# Redesigning a minibinder against a Halovivax DUF7344 domain-containing protein

A lone tryptophan marks the binding site on the target, a DUF7344 domain-containing protein from Halovivax. The rest of this largely helical site mixes aliphatic patches with charged side chains.

Target sequence: MPETVVDGDGSTVWRLLGEPRRHHVLRHLDDTGETTTADLSRAITEYCDGDDEQVRLALRHVDVPKLADADVLEYDPERDRIEPTPRVETLCAVLDAVDERLE

Starting minibinder, 91 residues: SLLELYEELIKRNPKYPKAIYYLAVLAYLLVRPGGSENQDEVVEKMLKEKIPQVIEEQRENERIIEEYLEEEEEGSSSKKKKKKKKKKKKR

Modelled complex:
């Protein structure tokens, strides 16, 4: 089954949500909207494995680029500005559905 | 049988139990039962195919992060050594 389709078969959802740090990213974006990498890092570090620097580097070099490539957020590196797209709400609905099953 | 698959995946990838568990639950949410296949078999096939891919991607990402950490430690170690204590010339 092809995995490159962004929306059809759930492959993108699997790859994005397979990293628990990204669950916290999505929740924060859904909650606050526009943000910066610095604010995002401060908001989620206590919930993630690793220290401040590991989380910051992961966001900057792994998570934000991957989420931008998947059109989940728009990133302007010159201004350090992150804007969510409607896919954030969609992915958070998936997170909610999973959380209900975990209960 | 799904429990056996979960235990096998954890055994082979002991650093990622939360991710594997989450993806298993997610697979049940994403799988639409076909008329002829039961949901457990479809989920099992999906987990066997896709979980190794996700874990390999996570391992690669961890290597990338570690490389950046080493670069910053070298620079930070140099700066941290005496940056704030280097008898600052006043400006």
């Amino acid at each position: 089954m092809p995995e490159t389709v962004v929306d059809g078969d759930g492959s993108t959802v699997w790859r994005l949500l397979g990293e628990p740090r990204r669950h916290h990213v999505l929740r924060h974006l859904d909650d606050t909207g526009e943000t910066t990498t610095a604010d995002l890092s401060r908001a989620i570090t206590e919930y993630c494995d690793g220290d401040d620097e590991q989380v910051r580097l992961a966001l900057r070099h792994v998570d934000v680029p991957k989420l931008a490539d998947a059109d989940v957020l728009e990133y302007d590196p010159e201004r350090d500005r992150i804007e969510p797209t409607p896919r954030v709400e969609t992915l958070c609905a998936v997170l909610d559905a999973v959380d209900e099953r975990l209960e | 049988s799904l429990l056996e698959l979960y235990e096998e995946l954890i055994k082979r990838n002991p650093k990622y139990p939360k991710a594997i568990y989450y993806l298993a639950v997610l697979a049940y949410l994403l799988v639409r039962p076909g008329g002829s296949e039961n949901q457990d078999e479809v989920v099992e096939k999906m987990l066997k195919e896709k979980i190794p891919q996700v874990i390999e991607e996570q391992r690669e990402n961890e290597r990338i992060i570690e490389e950046y950490l080493e670069e910053e430690e070298e620079g930070s170690s140099s700066k941290k050594k005496k940056k704030k204590k280097k008898k600052k010339k006043k400006r």

The starting binder surrounded target W14 with side chains from its second and third helices. Helix 2 also covered the region around target V98, while helix 3 ran past target R15 and K66 toward L57. All structures and binding effects described here were computed and would need experimental confirmation.

Each candidate was made by changing binder residues in the current lead, initially the starting design, and changes were carried forward only where stated.

## 1. Y21D and Y68L

Variant Y21D/Y68L, assessed against the target, gave no predicted change in affinity. In helix 2, D21 all but lost the tyrosine's contact with target L102. In helix 3, L68 kept target H61 but not L57. Neither tyrosine appeared essential.

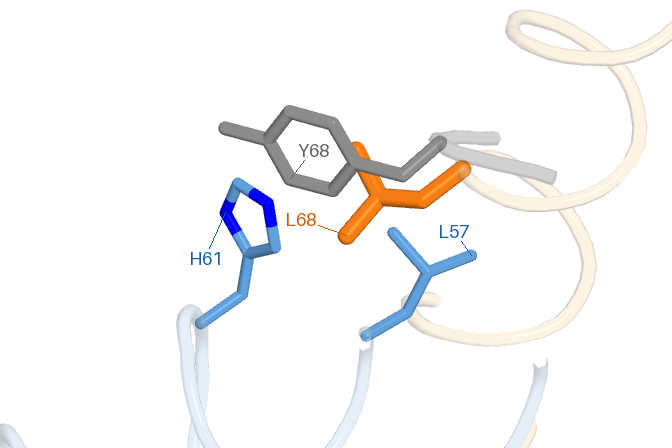
Y68L beside target L57 and H61, with the old side chain gray, the new one orange and target residues blue. In every panel, a dashed line is a polar contact in that particular model; the text follows the consensus of the predictions, so the two can differ.

## 2. Y22F and Q58L

By the model's reckoning, Y22F/Q58L was a stronger binder than the current lead, and replaced it. F22 in helix 2 retained target H23, L95 and V98 and added L17. L58 in helix 3 exchanged a hydrogen bond to the target G18 backbone for packing against G18 and E19. Removing the hydroxyl plausibly suited a mostly nonpolar pocket, although neither change was tested alone.

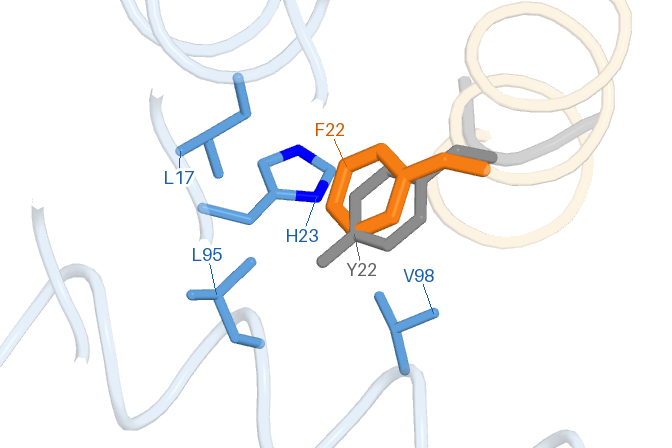
Y22F among target L17, H23, L95 and V98.

## 3. L30V, L58S and Y68D

Predicted affinity for L30V/L58S/Y68D was compromised. V30 in helix 2 fell short of target W14, S58 gave up most of the packing against target G18 and E19, and D68 lost target L57. Cumulative loss of nonpolar contact may have been responsible.

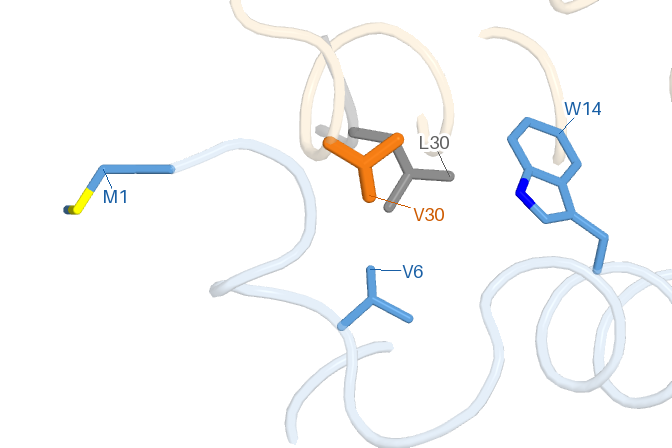
L30V with target M1, V6 and W14.

## 4. R32L and I64M

R32L/I64M was evaluated for its effect on binding, and the computed call was neutral. Loop residue 32 lost its salt bridge to target E3 and, as leucine, only grazed target R101. Position 64 in helix 3 remained at the fringe of target V62.

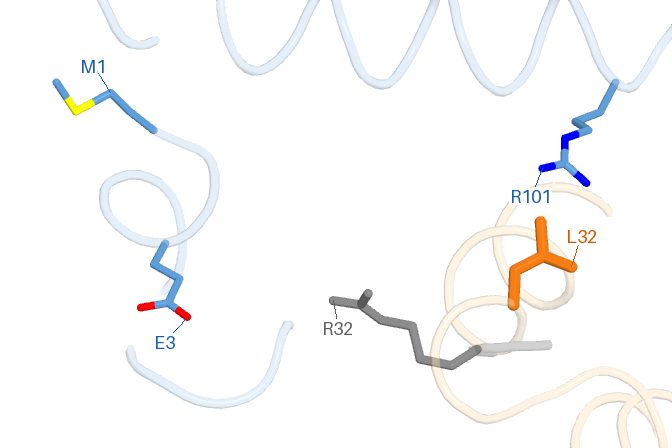
R32L with target M1, E3 and R101.

## 5. M46F and E57Q

Modelled binding of M46F/E57Q paralleled that of the current lead. In helix 3, F46 lay against target W14 as methionine had. Q57 lost the salt bridge to target K66 but hydrogen-bonded to target R15, possibly an even exchange.

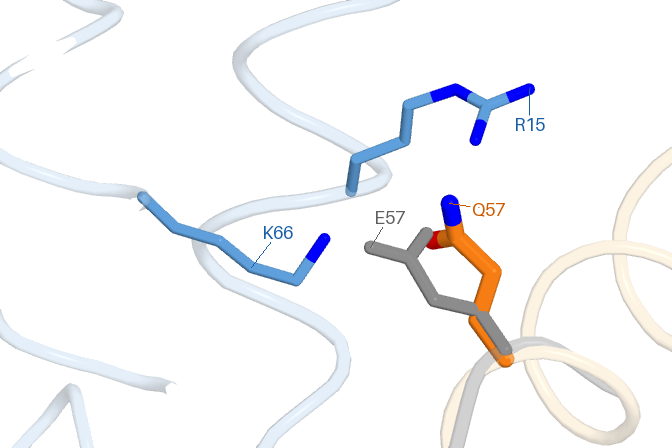
E57Q beside target R15 and K66.

## 6. L30V, N61D and E73R

The L30V/N61D/E73R variant was predicted to bind better and became the current lead. In helix 3, D61 stayed against target V62 and gained a salt bridge to K66, while previously unengaged position 73 paired with target D51. V30 lost target W14, and binder K50 gained a hydrogen bond to target S11. Charge complementarity was a likely contributor, but no change was isolated.

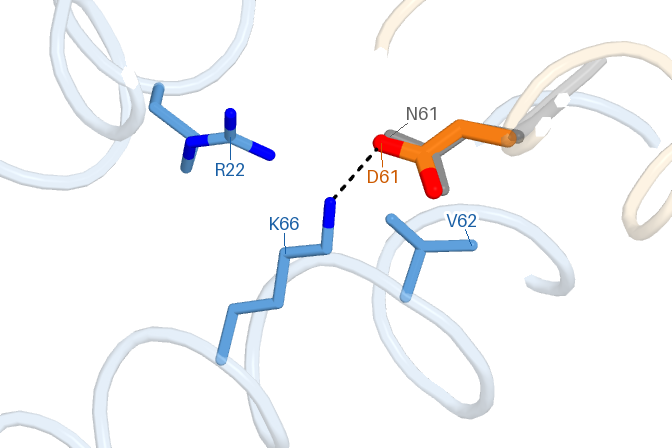
N61D with target R22, V62 and K66.

## 7. Y68W

Variant Y68W showed no change in computed affinity. Tryptophan rested against target L57 and H61 just as tyrosine had, so the larger ring found no new partner.

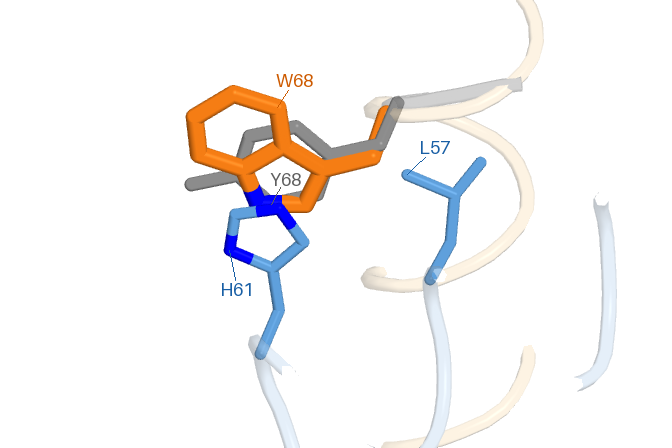
Y68W beside target L57 and H61.

## 8. F22L and V30I

The model rated F22L/V30I a weaker binder than the current lead. L22 kept target H23 but lost L17, L95 and V98, whereas I30 restored contact with target W14. Leucine probably underfilled the pocket that the aromatic ring had spanned.

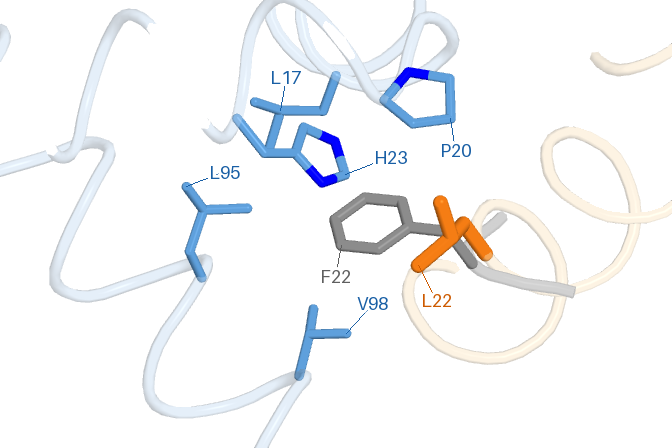
F22L among target L17, P20, H23, L95 and V98.

## 9. L26Y and L47Y

Expected affinity for L26Y/L47Y was unaltered. Y26 in helix 2 kept target W14 and added V94, but Y47 in helix 3 and binder A27 both lost W14. The bulkier side chains seemed merely to redistribute packing.

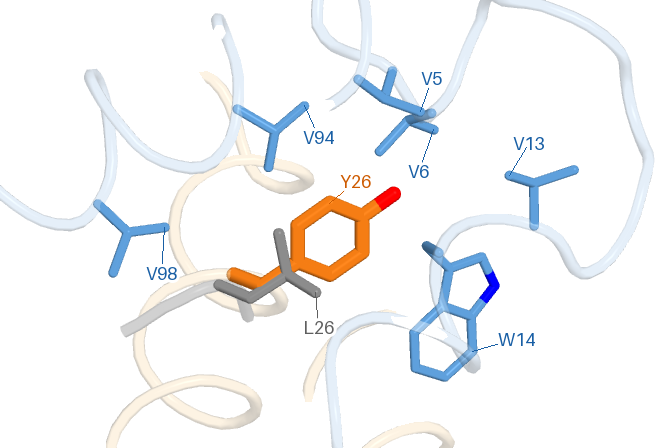
L26Y with target V13, W14, V94 and V98.

## 10. V25I and Y28A

For V25I/Y28A, the predicted effect on binding was neutral. In helix 2, I25 met the same target residues as valine: V98, R101 and L102. Position 28 lost a backbone hydrogen bond to target R101, with no evident net cost.

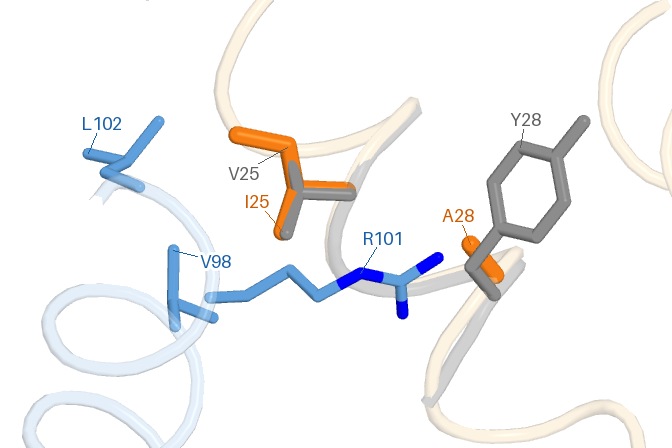
V25I and Y28A beside target V98, R101 and L102.

## 11. Y21W and Y68G

The Y21W/Y68G variant matched the current lead in modelled binding. W21 kept target L102, while G68 nearly abandoned target L57 and H61. New contacts elsewhere, including a salt bridge from binder E72 to target R60, may have compensated.

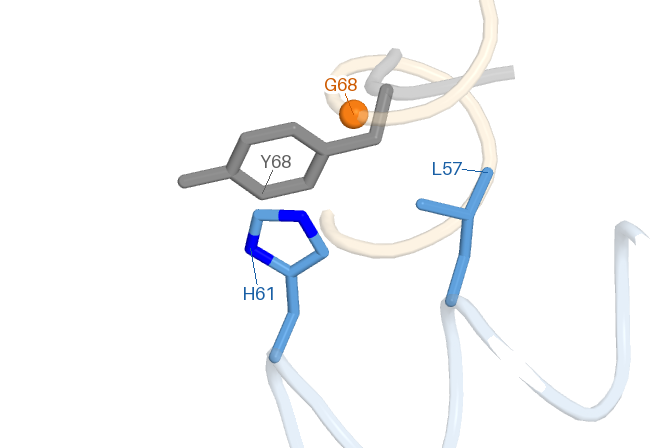
Y68G beside target L57 and H61.

## 12. V25I and L69A

The V25I/L69A variant was expected to bind about as well as the current lead. I25 again kept valine's partners. A69 in helix 3 surrendered most of the contact with target E53, Q54 and L57, and binder R73 lost its salt bridge, suggesting that this end of the helix contributed little.

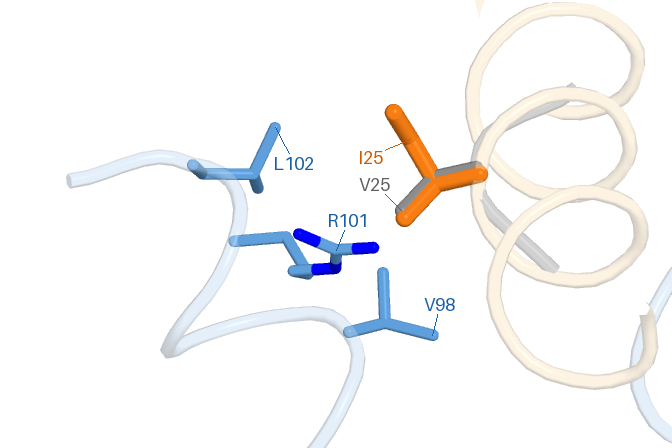
V25I beside target V98, R101 and L102.

## 13. E57Q and E72G

Variant E57Q/E72G left computed affinity essentially unchanged. Q57 still touched target R15 but lacked the salt bridges to R15 and K66. G72 in helix 3 lost target L57 but also removed a negative charge near target E53, a relief that might have offset the losses.

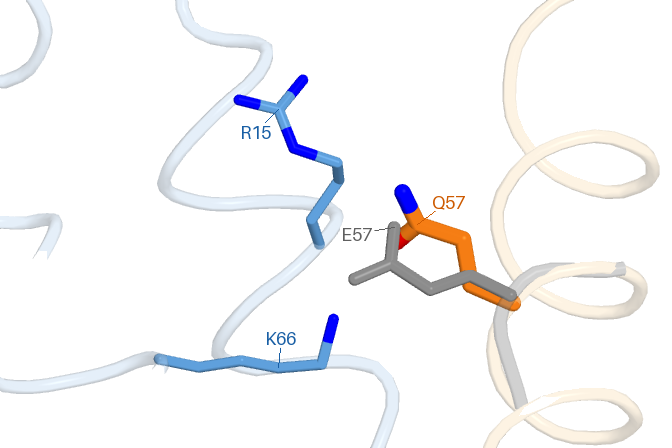
E57Q with target R15 and K66.

## 14. K50I

By the model's estimate, K50I bound more strongly than the current lead, and it was carried forward. In helix 3, lysine had hydrogen-bonded to target S11 and leaned against W14; isoleucine kept only the latter contact. Because this change stood alone, it suggested that a branched aliphatic group suited this spot beside the indole better than a flexible, charged one.

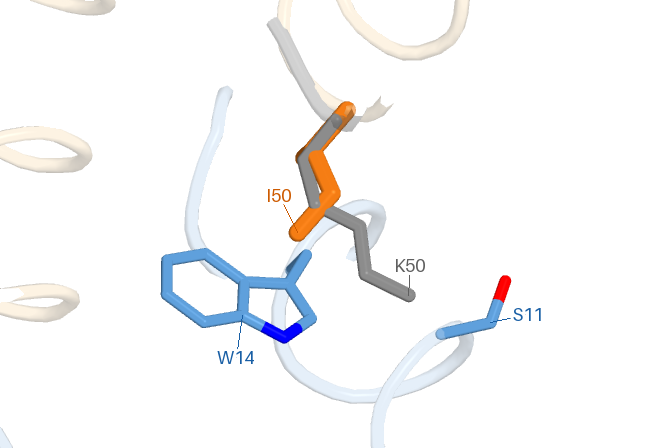
K50I beside target S11 and W14.

## 15. A27D and V54E

Predicted affinity for A27D/V54E was severely compromised. Position 27 in helix 2 and position 54 in helix 3 both lost target W14, as did binder I50, and binder E57 lost its salt bridge to target R15. Carboxylates are costly to shield from water, so either could have disrupted the nonpolar cluster around the tryptophan.

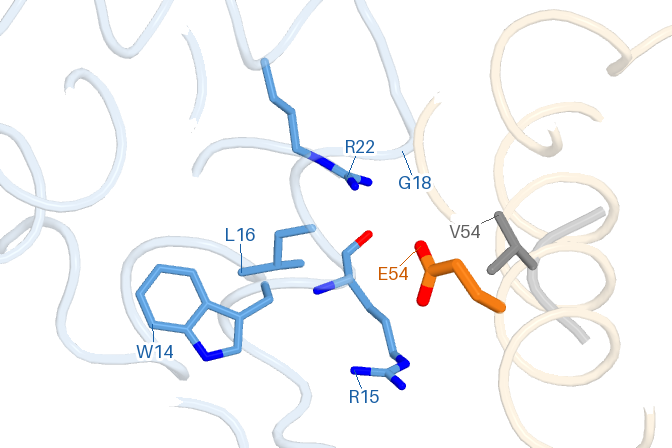
V54E with target W14, R15, G18 and R22.

## 16. L58A, E72Y and K89Q

On evaluation of L58A/E72Y/K89Q, the computed call was neutral. A58 no longer reached target G18 or E19, but binder L23 and V54 picked up G18, perhaps compensating. Y72 lay against target E53 without charge repulsion but lost L57. Loop position 89 remained unengaged.

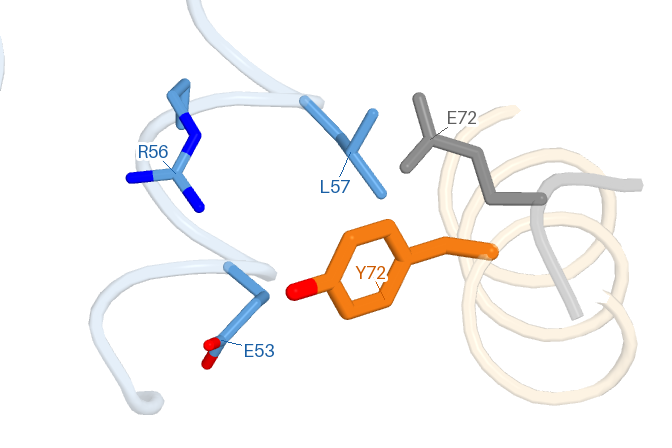
E72Y beside target E53, R56 and L57.

## 17. I50Y and D61N

In modelled binding, I50Y/D61N underperformed the current lead. Y50 kept target W14 and added S11, while N61 kept target V62 but lost the salt bridge to K66. Together with candidate 6, this pointed to a role for the charge at 61, although replacing I50 may also have hurt.

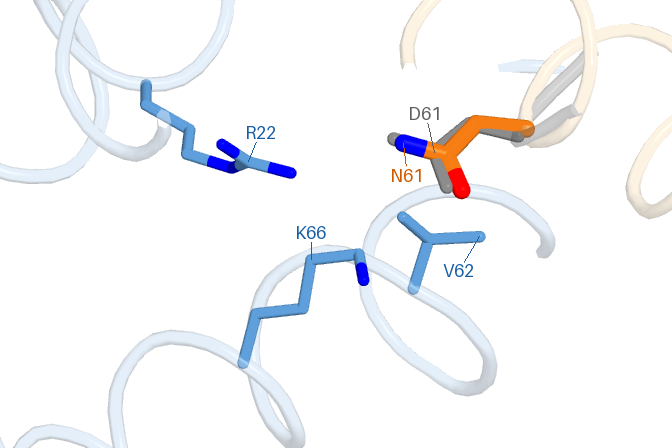
D61N with target R22, V62 and K66.

## 18. L23D, I50V and E72P

The L23D/I50V/E72P variant was predicted to bind far worse. D23 in helix 2 and V50 both still touched target W14, while P72 left the interface and binder L26 lost target V98. These contacts hardly explained so large a loss. A charge against the indole and a helix-distorting proline were both plausible causes.

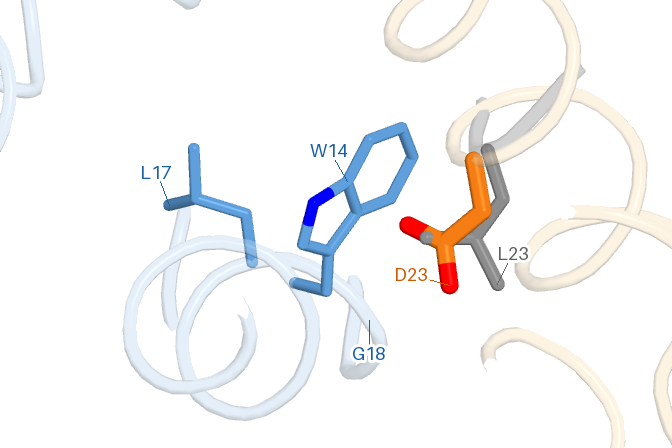
L23D beside target W14, L17 and G18.

## 19. A19S and E57D

Variant A19S/E57D gave a predicted gain in affinity and became the current lead. In helix 2, alanine had only brushed target G18 and P20, whereas S19 hydrogen-bonded to the G18 backbone. The shorter D57 kept the salt bridge to target R15 but lost K66. The new hydrogen bond may have helped, as may a less flexible acid; their effects were not separated.

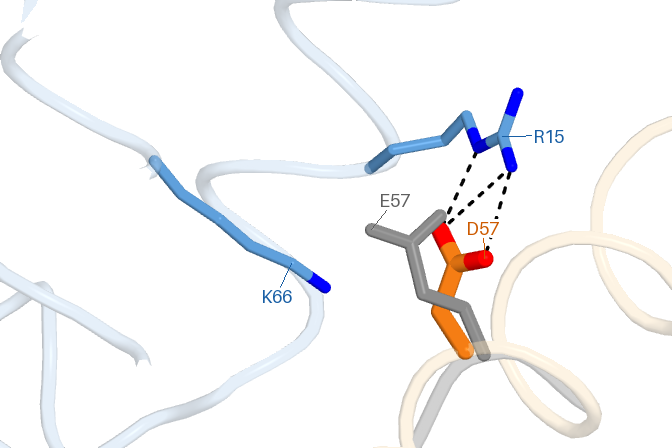
E57D beside target R15 and K66.

## The resulting design and the target's preferences

Candidate 19 was the best design overall, with predicted binding far better than at the start. It carried A19S, Y22F, L30V, K50I, E57D, Q58L, N61D and E73R.

Final sequence: SLLELYEELIKRNPKYPKSIYFLAVLAYLVVRPGGSENQDEVVEKMLKEIIPQVIEDLREDERIIEEYLEEEREGSSSKKKKKKKKKKKKR

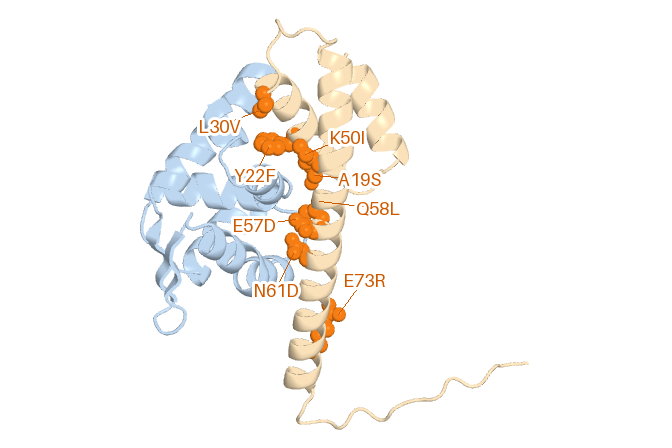
The final complex, with the target pale blue, the binder pale orange and side chains that differ from the start as orange spheres.

The predictions favored a nonpolar enclosure for target W14, built from binder L23, L26, A27, V30, M46 and I50, with the clearest evidence for isoleucine over lysine at 50. They also favored designs with phenylalanine at 22, spanning target L17, H23, L95 and V98, while aliphatic binder residues 25 and 29 covered target V98 and R101.

Around this core, the preferred design offered serine at 19 to the target G18 backbone, aspartate at 57 to target R15 and aspartate at 61 to target K66, although each arrived alongside other changes. Binder positions 21, 68, 69 and 72 accepted quite different side chains in some candidates, and the R73 salt bridge did not persist in the final model.

The predictions argued most strongly against candidates that put acids next to target W14, at binder positions 23, 27 or 54, one of which also had a proline in helix 3. They further disfavored combinations that shrank the aromatic residue at 22, neutralized 61 while enlarging 50, or stripped nonpolar contact from 30, 58 and 68 together.